Researcher: The target is a bacterial 5-hydroxyisourate hydrolase: MSAITTHVLDTSRGCPASGVLVVLEVGDDGGYREVGRGTTDGDGRQKGLLPPGERPLQGRYRLTFHTGAYYAALGCESFYPTVSILFEIRDPAQHHHVPLLLSPHGYTTYRGS

The starting minibinder is: DREELFEEAMSLFLELLEENEGGGEFESSDSYRRAYRSARSVLRELMEDDDFDEEIAKLVARQFANEYFSQ

The predicted pose of the binder on its target:
């Protein structure tokens, strides 16, 4: 099981947001460096951003969701080219679930456990 | 327990719609029925997450009510 997971739900359509590219980056001295990527599956989930069983280092991480491309493929106008969520891992032993409730002109995120 | 949170979220969604709707007939509209089914479907997906709790259920209910009135 990957230590960092997400779940993208399209609240405007009432369904999982499948096929959303998600990029995970870790912060370092000069910015952010990509450490994983993947697309959400048919249930809107991405569970493989880091190798299974690997614990992330304590630090700052950034998830970038390519939501604009998702809506563009549906022929739907939307406001955000991407949605980026900055979060901190303070206890590497914990699972970090960062879902996205997405609509064309708004979003909500929260820390799952 | 999770089913109780689901029912509470759906009730909150309906309460929010009633508070912002000018009449009592919104429950019979196609728009309402679609929004209701969408909220139910998303809540069912989120219930699969290990961290599903009352706060998340309320966030979902509020987001769906907001989407309904943004149309």

Modeller: Every structure and binding outcome here is a prediction, with no experimental measurement behind it.

Researcher: Is Val42Asn in the binder better, worse or a tie?

Modeller: Predicted worse. Val42, in helix 2, rests against the target's Leu9 and Gly14, and a polar amide probably suits that greasy spot poorly. The mutant has no reliable placement on the target, so the starting sequence remains the working design.

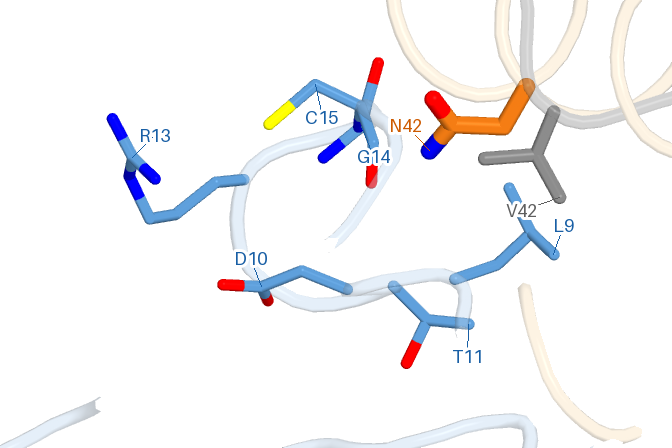
Val42Asn overlaid on the earlier pose near the target's Leu9, Thr11 and Gly14, with the old side chain gray, the new one orange and target residues blue. The close-ups each come from a single predicted structure, whose polar contacts are dashed; the text follows the consensus of the predictions, so the two can differ.

Researcher: Does Phe64Ser help, hurt or make no difference?

Modeller: It is predicted to help greatly. In helix 3, Phe64 leans on the target's Thr11, which serine only grazes. Binder residues Ser38 and Ser41 now reach the target's Gly14, and Val42 reaches Thr11, suggesting that the bulky ring kept helix 2 from settling. This becomes the working design.

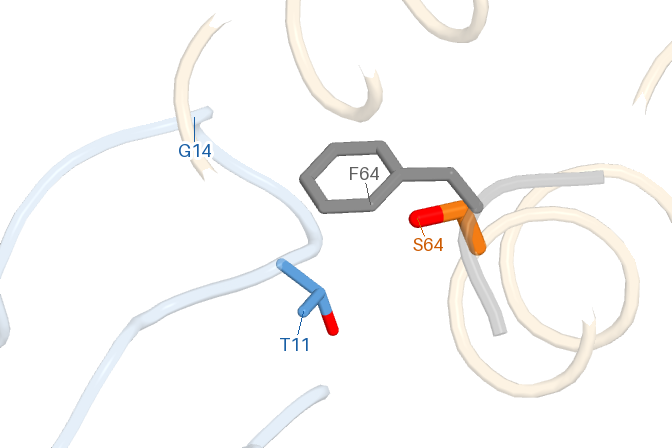
Phe64Ser beside the target's Thr11 and Gly14.

Researcher: Is Leu46Val + Leu59Lys + Gln63Ala favourable for binding?

Modeller: No, strongly unfavourable in the prediction, so it is dropped. The binder's Gln63, in helix 3, hydrogen-bonds to the target's Thr11, Ser103, Thr108 and Gly106 backbone, which alanine's methyl cannot do. Lys59 keeps the target's Tyr110 but loses Thr108, while Val46 still meets Leu9. The missing hydrogen bonds are a plausible cause, though the replacements are not separated.

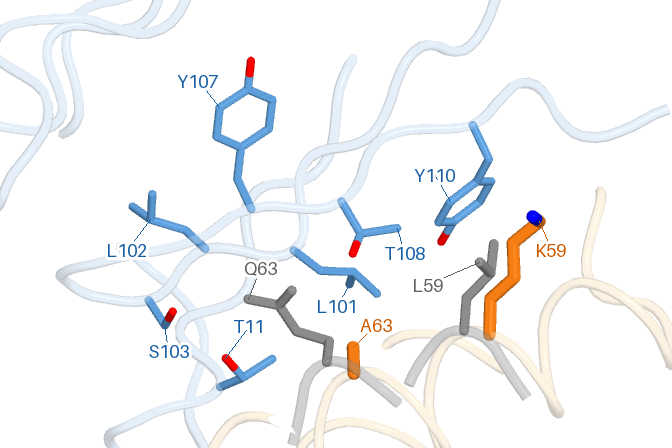
Gln63Ala and Leu59Lys with the target's Thr11, Ser103, Thr108 and Tyr110.

Researcher: How would you tag Ile56Leu + Ser64Leu + Ser70Glu?

Modeller: Far worse, as modelled, and set aside. Along helix 3, Leu56 preserves the contact with the target's Tyr110, Leu64 presses on Thr11, and Glu70 gives up a faint touch on His105. The binder's Gln63 also loses its bond to the target's Ser103. Renewed bulk at 64 may disturb the fit, but any of the three could contribute.

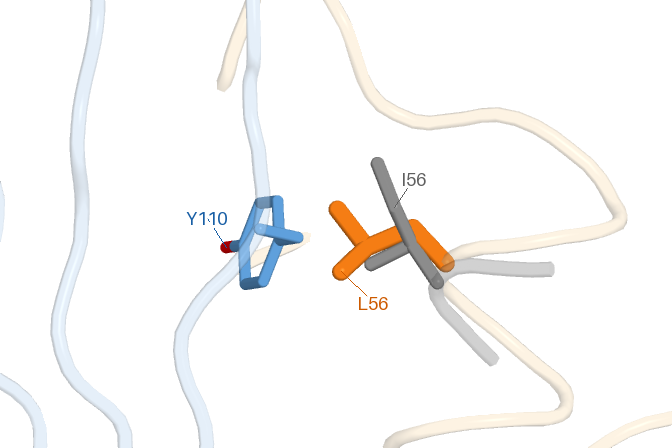
Ile56Leu against the target's Tyr110.

Researcher: How do you rate Val42Leu + Asp49Glu?

Modeller: It hurts badly in the prediction, and the working design stays. Val42 fits against the target's Leu9, Thr11 and Gly14, while the loop residue Asp49 forms a salt bridge with the target's Arg45. Both replacements conserve chemistry, so shape or length may matter, but the mutant's position is too uncertain to say how.

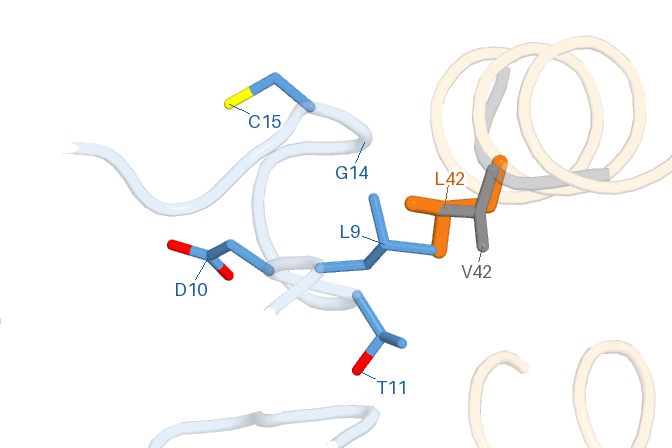
Val42Leu near the target's Leu9, Thr11 and Gly14.

Researcher: Would Asp49Gly + Asp51Asn be a favourable change?

Modeller: No, predicted binding is much poorer, so it is not kept. Glycine removes the salt bridge to the target's Arg45. Asn51 still lies against the target's Gly112 and Ser113 but loses the hydrogen bond to the Ser113 backbone. Stripping both acids from this binder loop probably loosens its hold.

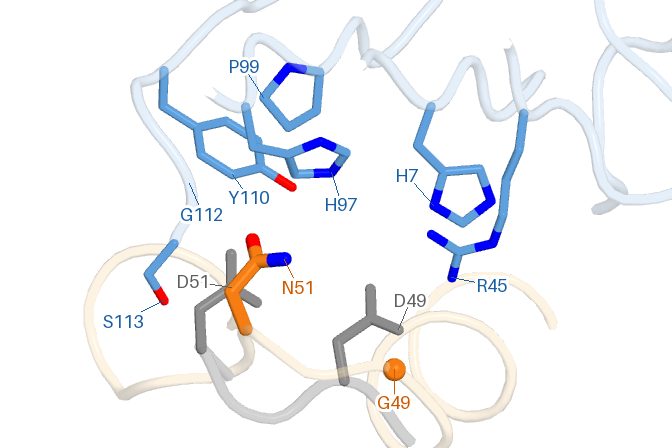
Asp51Asn and Asp49Gly with the target's Arg45, Gly112 and Ser113.

Researcher: Better, worse or tied for Ser38Asn + Val42Ile + Asp49Glu?

Modeller: Predicted better, and it becomes the working design. In helix 2, Ser38 bonded to the target's Gly14 backbone; Asn38 bonds to the Ser12 backbone and lies along Arg13 and Gly14. Ile42 keeps valine's contacts and adds the target's Cys15, while Glu49 preserves the salt bridge. Credit cannot be divided, but since glutamate is tolerated here, leucine looks the likelier problem in Val42Leu + Asp49Glu. Isoleucine, like valine, branches next to the backbone.

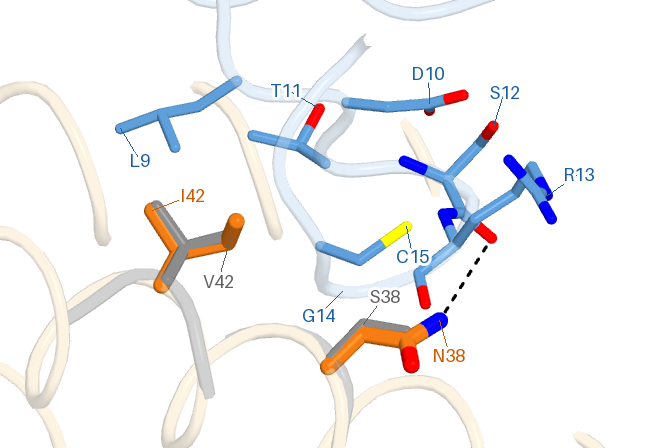
Val42Ile and Ser38Asn with the target's Leu9, Ser12, Arg13, Gly14 and Cys15.

Researcher: What is your rating of Val60Tyr + Gln63Val?

Modeller: It is expected to hurt severely, and is discarded. No trustworthy pose emerges. Val60, in helix 3, only brushes the target's Leu101, and tyrosine may not fit there. Valine at 63 also cannot supply glutamine's hydrogen bonds.

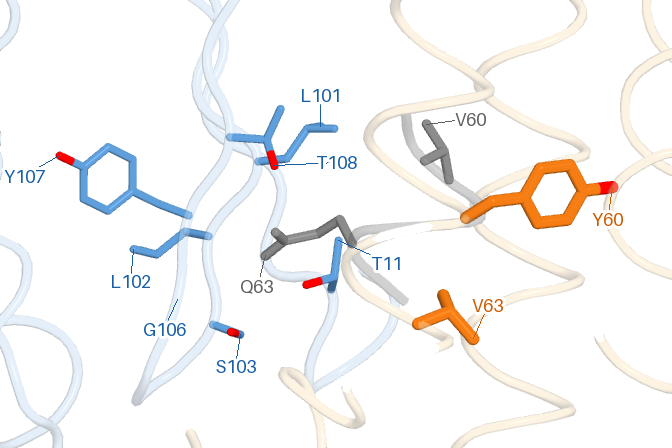
Val60Tyr and Gln63Val overlaid on the earlier pose near the target's Thr11, Leu101, Ser103 and Thr108.

Researcher: Does Asn38Thr + Gln63Met + Ser64Asn favour binding?

Modeller: No, it is predicted to be highly unfavourable and goes no further. It alters the residue bonding to the target's Ser12 backbone, removes the amide at 63 and enlarges a side chain beside the target's Thr11. With no dependable placement, contacts cannot show which matters most.

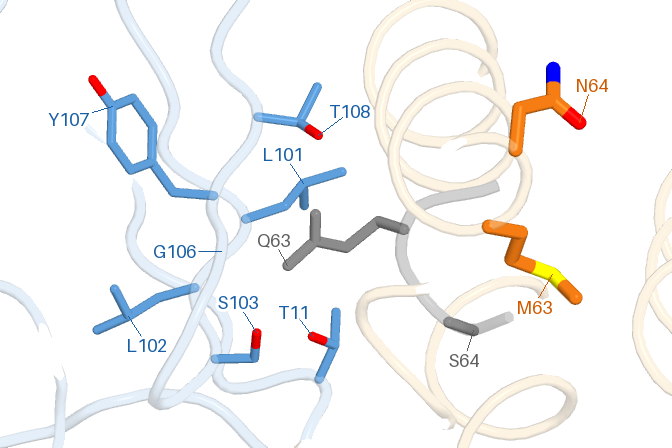
Gln63Met and Ser64Asn overlaid on the earlier pose near the target's Thr11, Ser103 and Thr108.

Researcher: Which tag fits Glu49Asn + Asp51Ile + Glu67Phe?

Modeller: Far worse, by prediction, so the working design stands. Asn49 hydrogen-bonds to the target's Arg45 but lacks the charge for a salt bridge. Ile51 leaves the target's Gly112 and Ser113 for His97 and Pro99. In helix 3, Phe67 touches the target's Ser12 but loses glutamate's bond to Ser103. The new contacts apparently do not repay the lost polar ones.

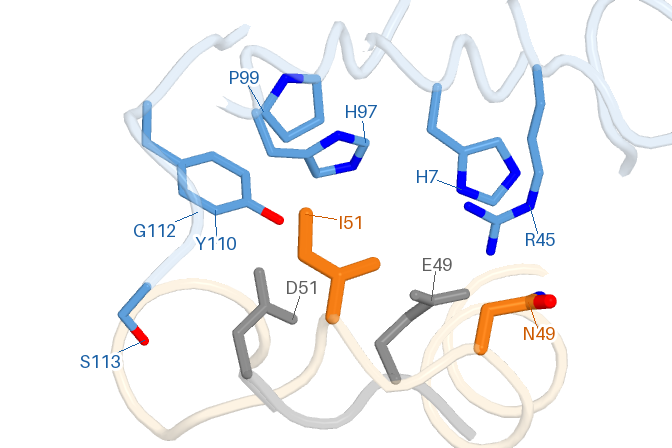
Asp51Ile and Glu49Asn with the target's Arg45, His97, Pro99 and Ser113.

Researcher: Is Asn38His + Ile42Thr + Gln63Met helpful, harmful or neutral?

Modeller: Very harmful, as computed, and not adopted. His38 retains the bond to the target's Ser12 backbone, but the smaller, more polar Thr42 only skims the patch that isoleucine covered. Met63 lies against the target's Leu101, Leu102, Ser103 and Tyr107 without hydrogen bonding. Either loss could explain the drop.

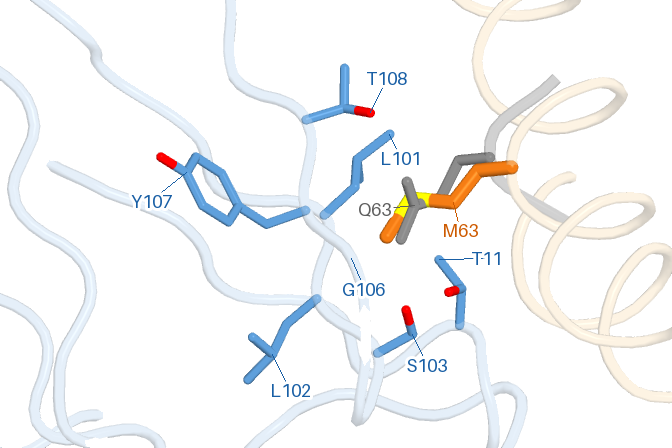
Gln63Met with the target's Leu101, Leu102, Ser103 and Tyr107.

Researcher: Is Glu67Asp a favourable replacement?

Modeller: It is predicted to be roughly neutral, so Glu67 stays. The shorter acid keeps the hydrogen bond to the target's Ser103 and adds bonds to Thr11 and the Ser12 backbone. Those additions bring no clear benefit, suggesting that either length serves.

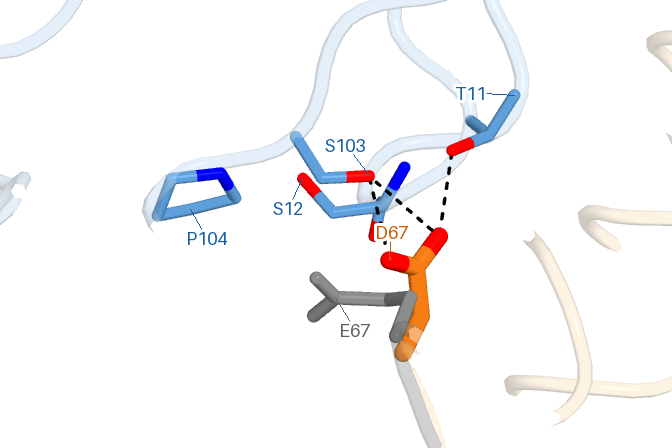
Glu67Asp with the target's Thr11, Ser12 and Ser103.

Researcher: And your tag for Gln63Asn?

Modeller: Far worse in the prediction, so Gln63 remains. Asparagine offers the same amide on a chain one carbon shorter. It still bonds to the target's Thr11 and Thr108, but loses Ser103, the Leu101 and Gly106 backbones, and the contact with Tyr107. As a lone replacement, it suggests that reach matters at this position.

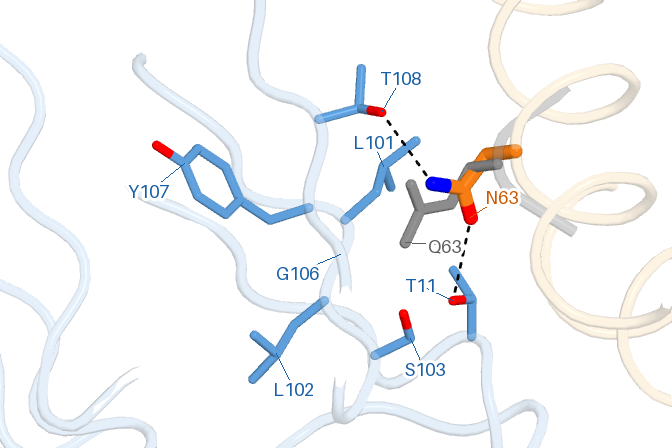
Gln63Asn with the target's Thr11, Leu101, Ser103, Gly106 and Thr108.

Researcher: Does Leu46Trp + Asp51Ser help or hurt?

Modeller: It hurts predicted binding considerably and is left behind. Leu46, in helix 2, touches the target's Leu9, whereas tryptophan also spreads over His7, Pro99, Leu101 and Tyr110. Ser51 bonds to the target's Ser113 through its own backbone. However, the binder's Leu59 loses Tyr110 and Gln63 loses its Gly106 bond, so the large ring may displace useful contacts, though serine could share the blame.

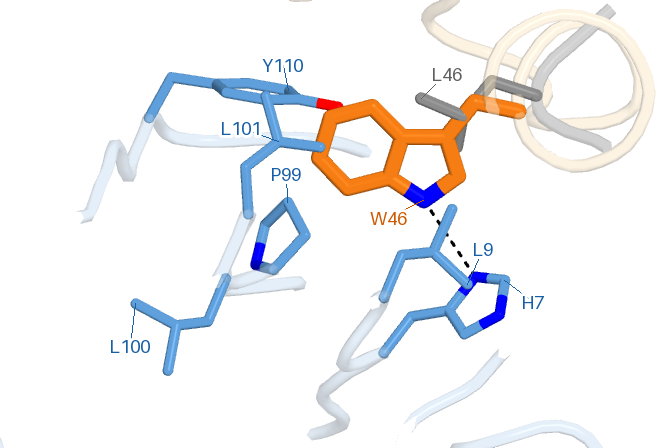
Leu46Trp among the target's His7, Leu9, Pro99, Leu101 and Tyr110.

Researcher: Would you call Glu45Ile + Ser64Val favourable?

Modeller: Yes, it is predicted to be favourable, and it becomes the working design. The binder's Glu45, in helix 2, touches the target's Leu9; isoleucine covers both Leu9 and Pro16, plausibly a better match for these nonpolar side chains. Val64 sits against the target's Thr11 with much less bulk than phenylalanine. The binder's Glu67 meanwhile trades its Ser103 bond for bonds to the target's His105. Neither replacement can be credited alone.

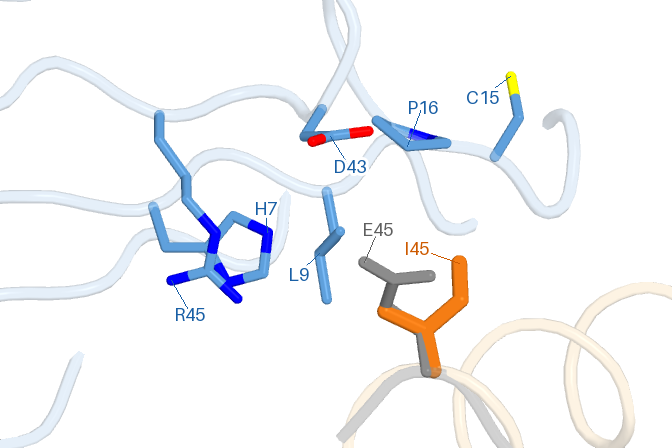
Glu45Ile with the target's His7, Leu9 and Pro16.

Researcher: Is Glu48Lys better, worse or a tie?

Modeller: A predicted tie, so Glu48 is retained. Neither side chain at this helix 2 position makes lasting contact with the target, which probably explains why reversing the charge matters little.

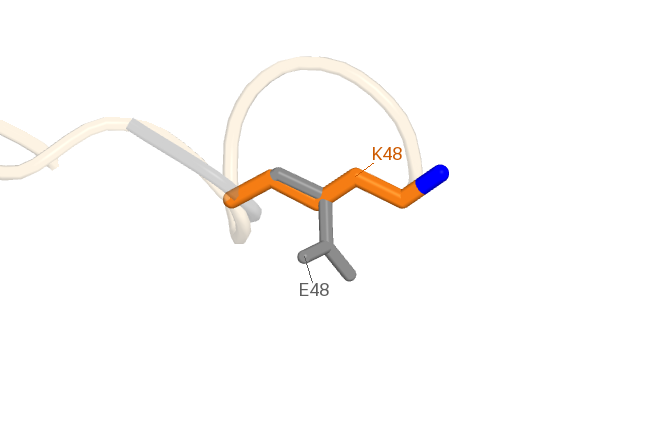
Glu48Lys, with no target residue close enough to be drawn.

Researcher: How does Gln63Arg + Asn66Ala + Glu67Asn rate?

Modeller: About neutral, as modelled, leaving the working design unchanged. Arg63 lies against the target's Thr11, Gly106 and Tyr107 without glutamine's hydrogen bonds. Asn67 leaves the target's His105 and bonds to Thr11 and Ser103, former partners of Gln63, which may compensate. Position 66 stays out of contact. Gln63 is therefore replaceable in at least this combination.

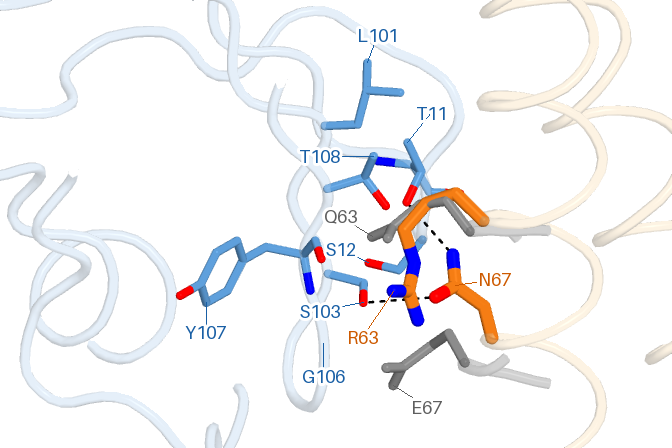
Gln63Arg and Glu67Asn with the target's Thr11, Ser103, Gly106 and Tyr107.

Researcher: Which design comes out best overall?

Modeller: The one that differs from the start by Ser38Asn + Val42Ile + Glu45Ile + Asp49Glu + Phe64Val. It is predicted to bind far better than the starting design, with a confidently modelled interface.

Its sequence is: DREELFEEAMSLFLELLEENEGGGEFESSDSYRRAYRNARSILRILMEEDDFDEEIAKLVARQVANEYFSQ

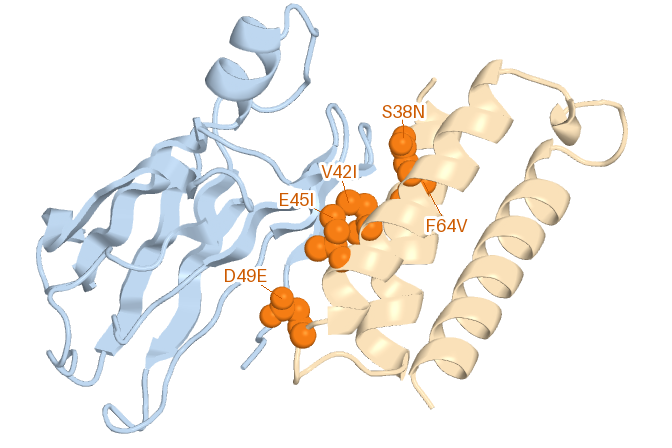
The final complex, with the target pale blue, the binder pale orange and side chains that differ from the start as orange spheres.

Researcher: What does this target want from a binder?

Modeller: The predictions favour nonpolar side chains of moderate size over the target's stretch from Leu9 to Pro16, supplied by Ile42, Ile45 and Leu46, with Asn38 bonding to the target's backbone alongside. The binder's loop does best with acids at 49 and 51, facing the target's Arg45 and Ser113.

In helix 3, the favoured arrangement has Ile56 and Leu59 against the target's Tyr110, and Gln63 reaching Thr11, Ser103, Thr108 and the neighbouring backbone. A small residue such as serine or valine suits 64, and a hydrogen-bonding one suits 67.

The predictions argue most directly against asparagine at 42 or 63 and phenylalanine at 64. Evidence from combined replacements also discourages leucine or threonine at 42, tryptophan at 46, removing the loop's acids, and losing Gln63's hydrogen bonds with nothing to take their place.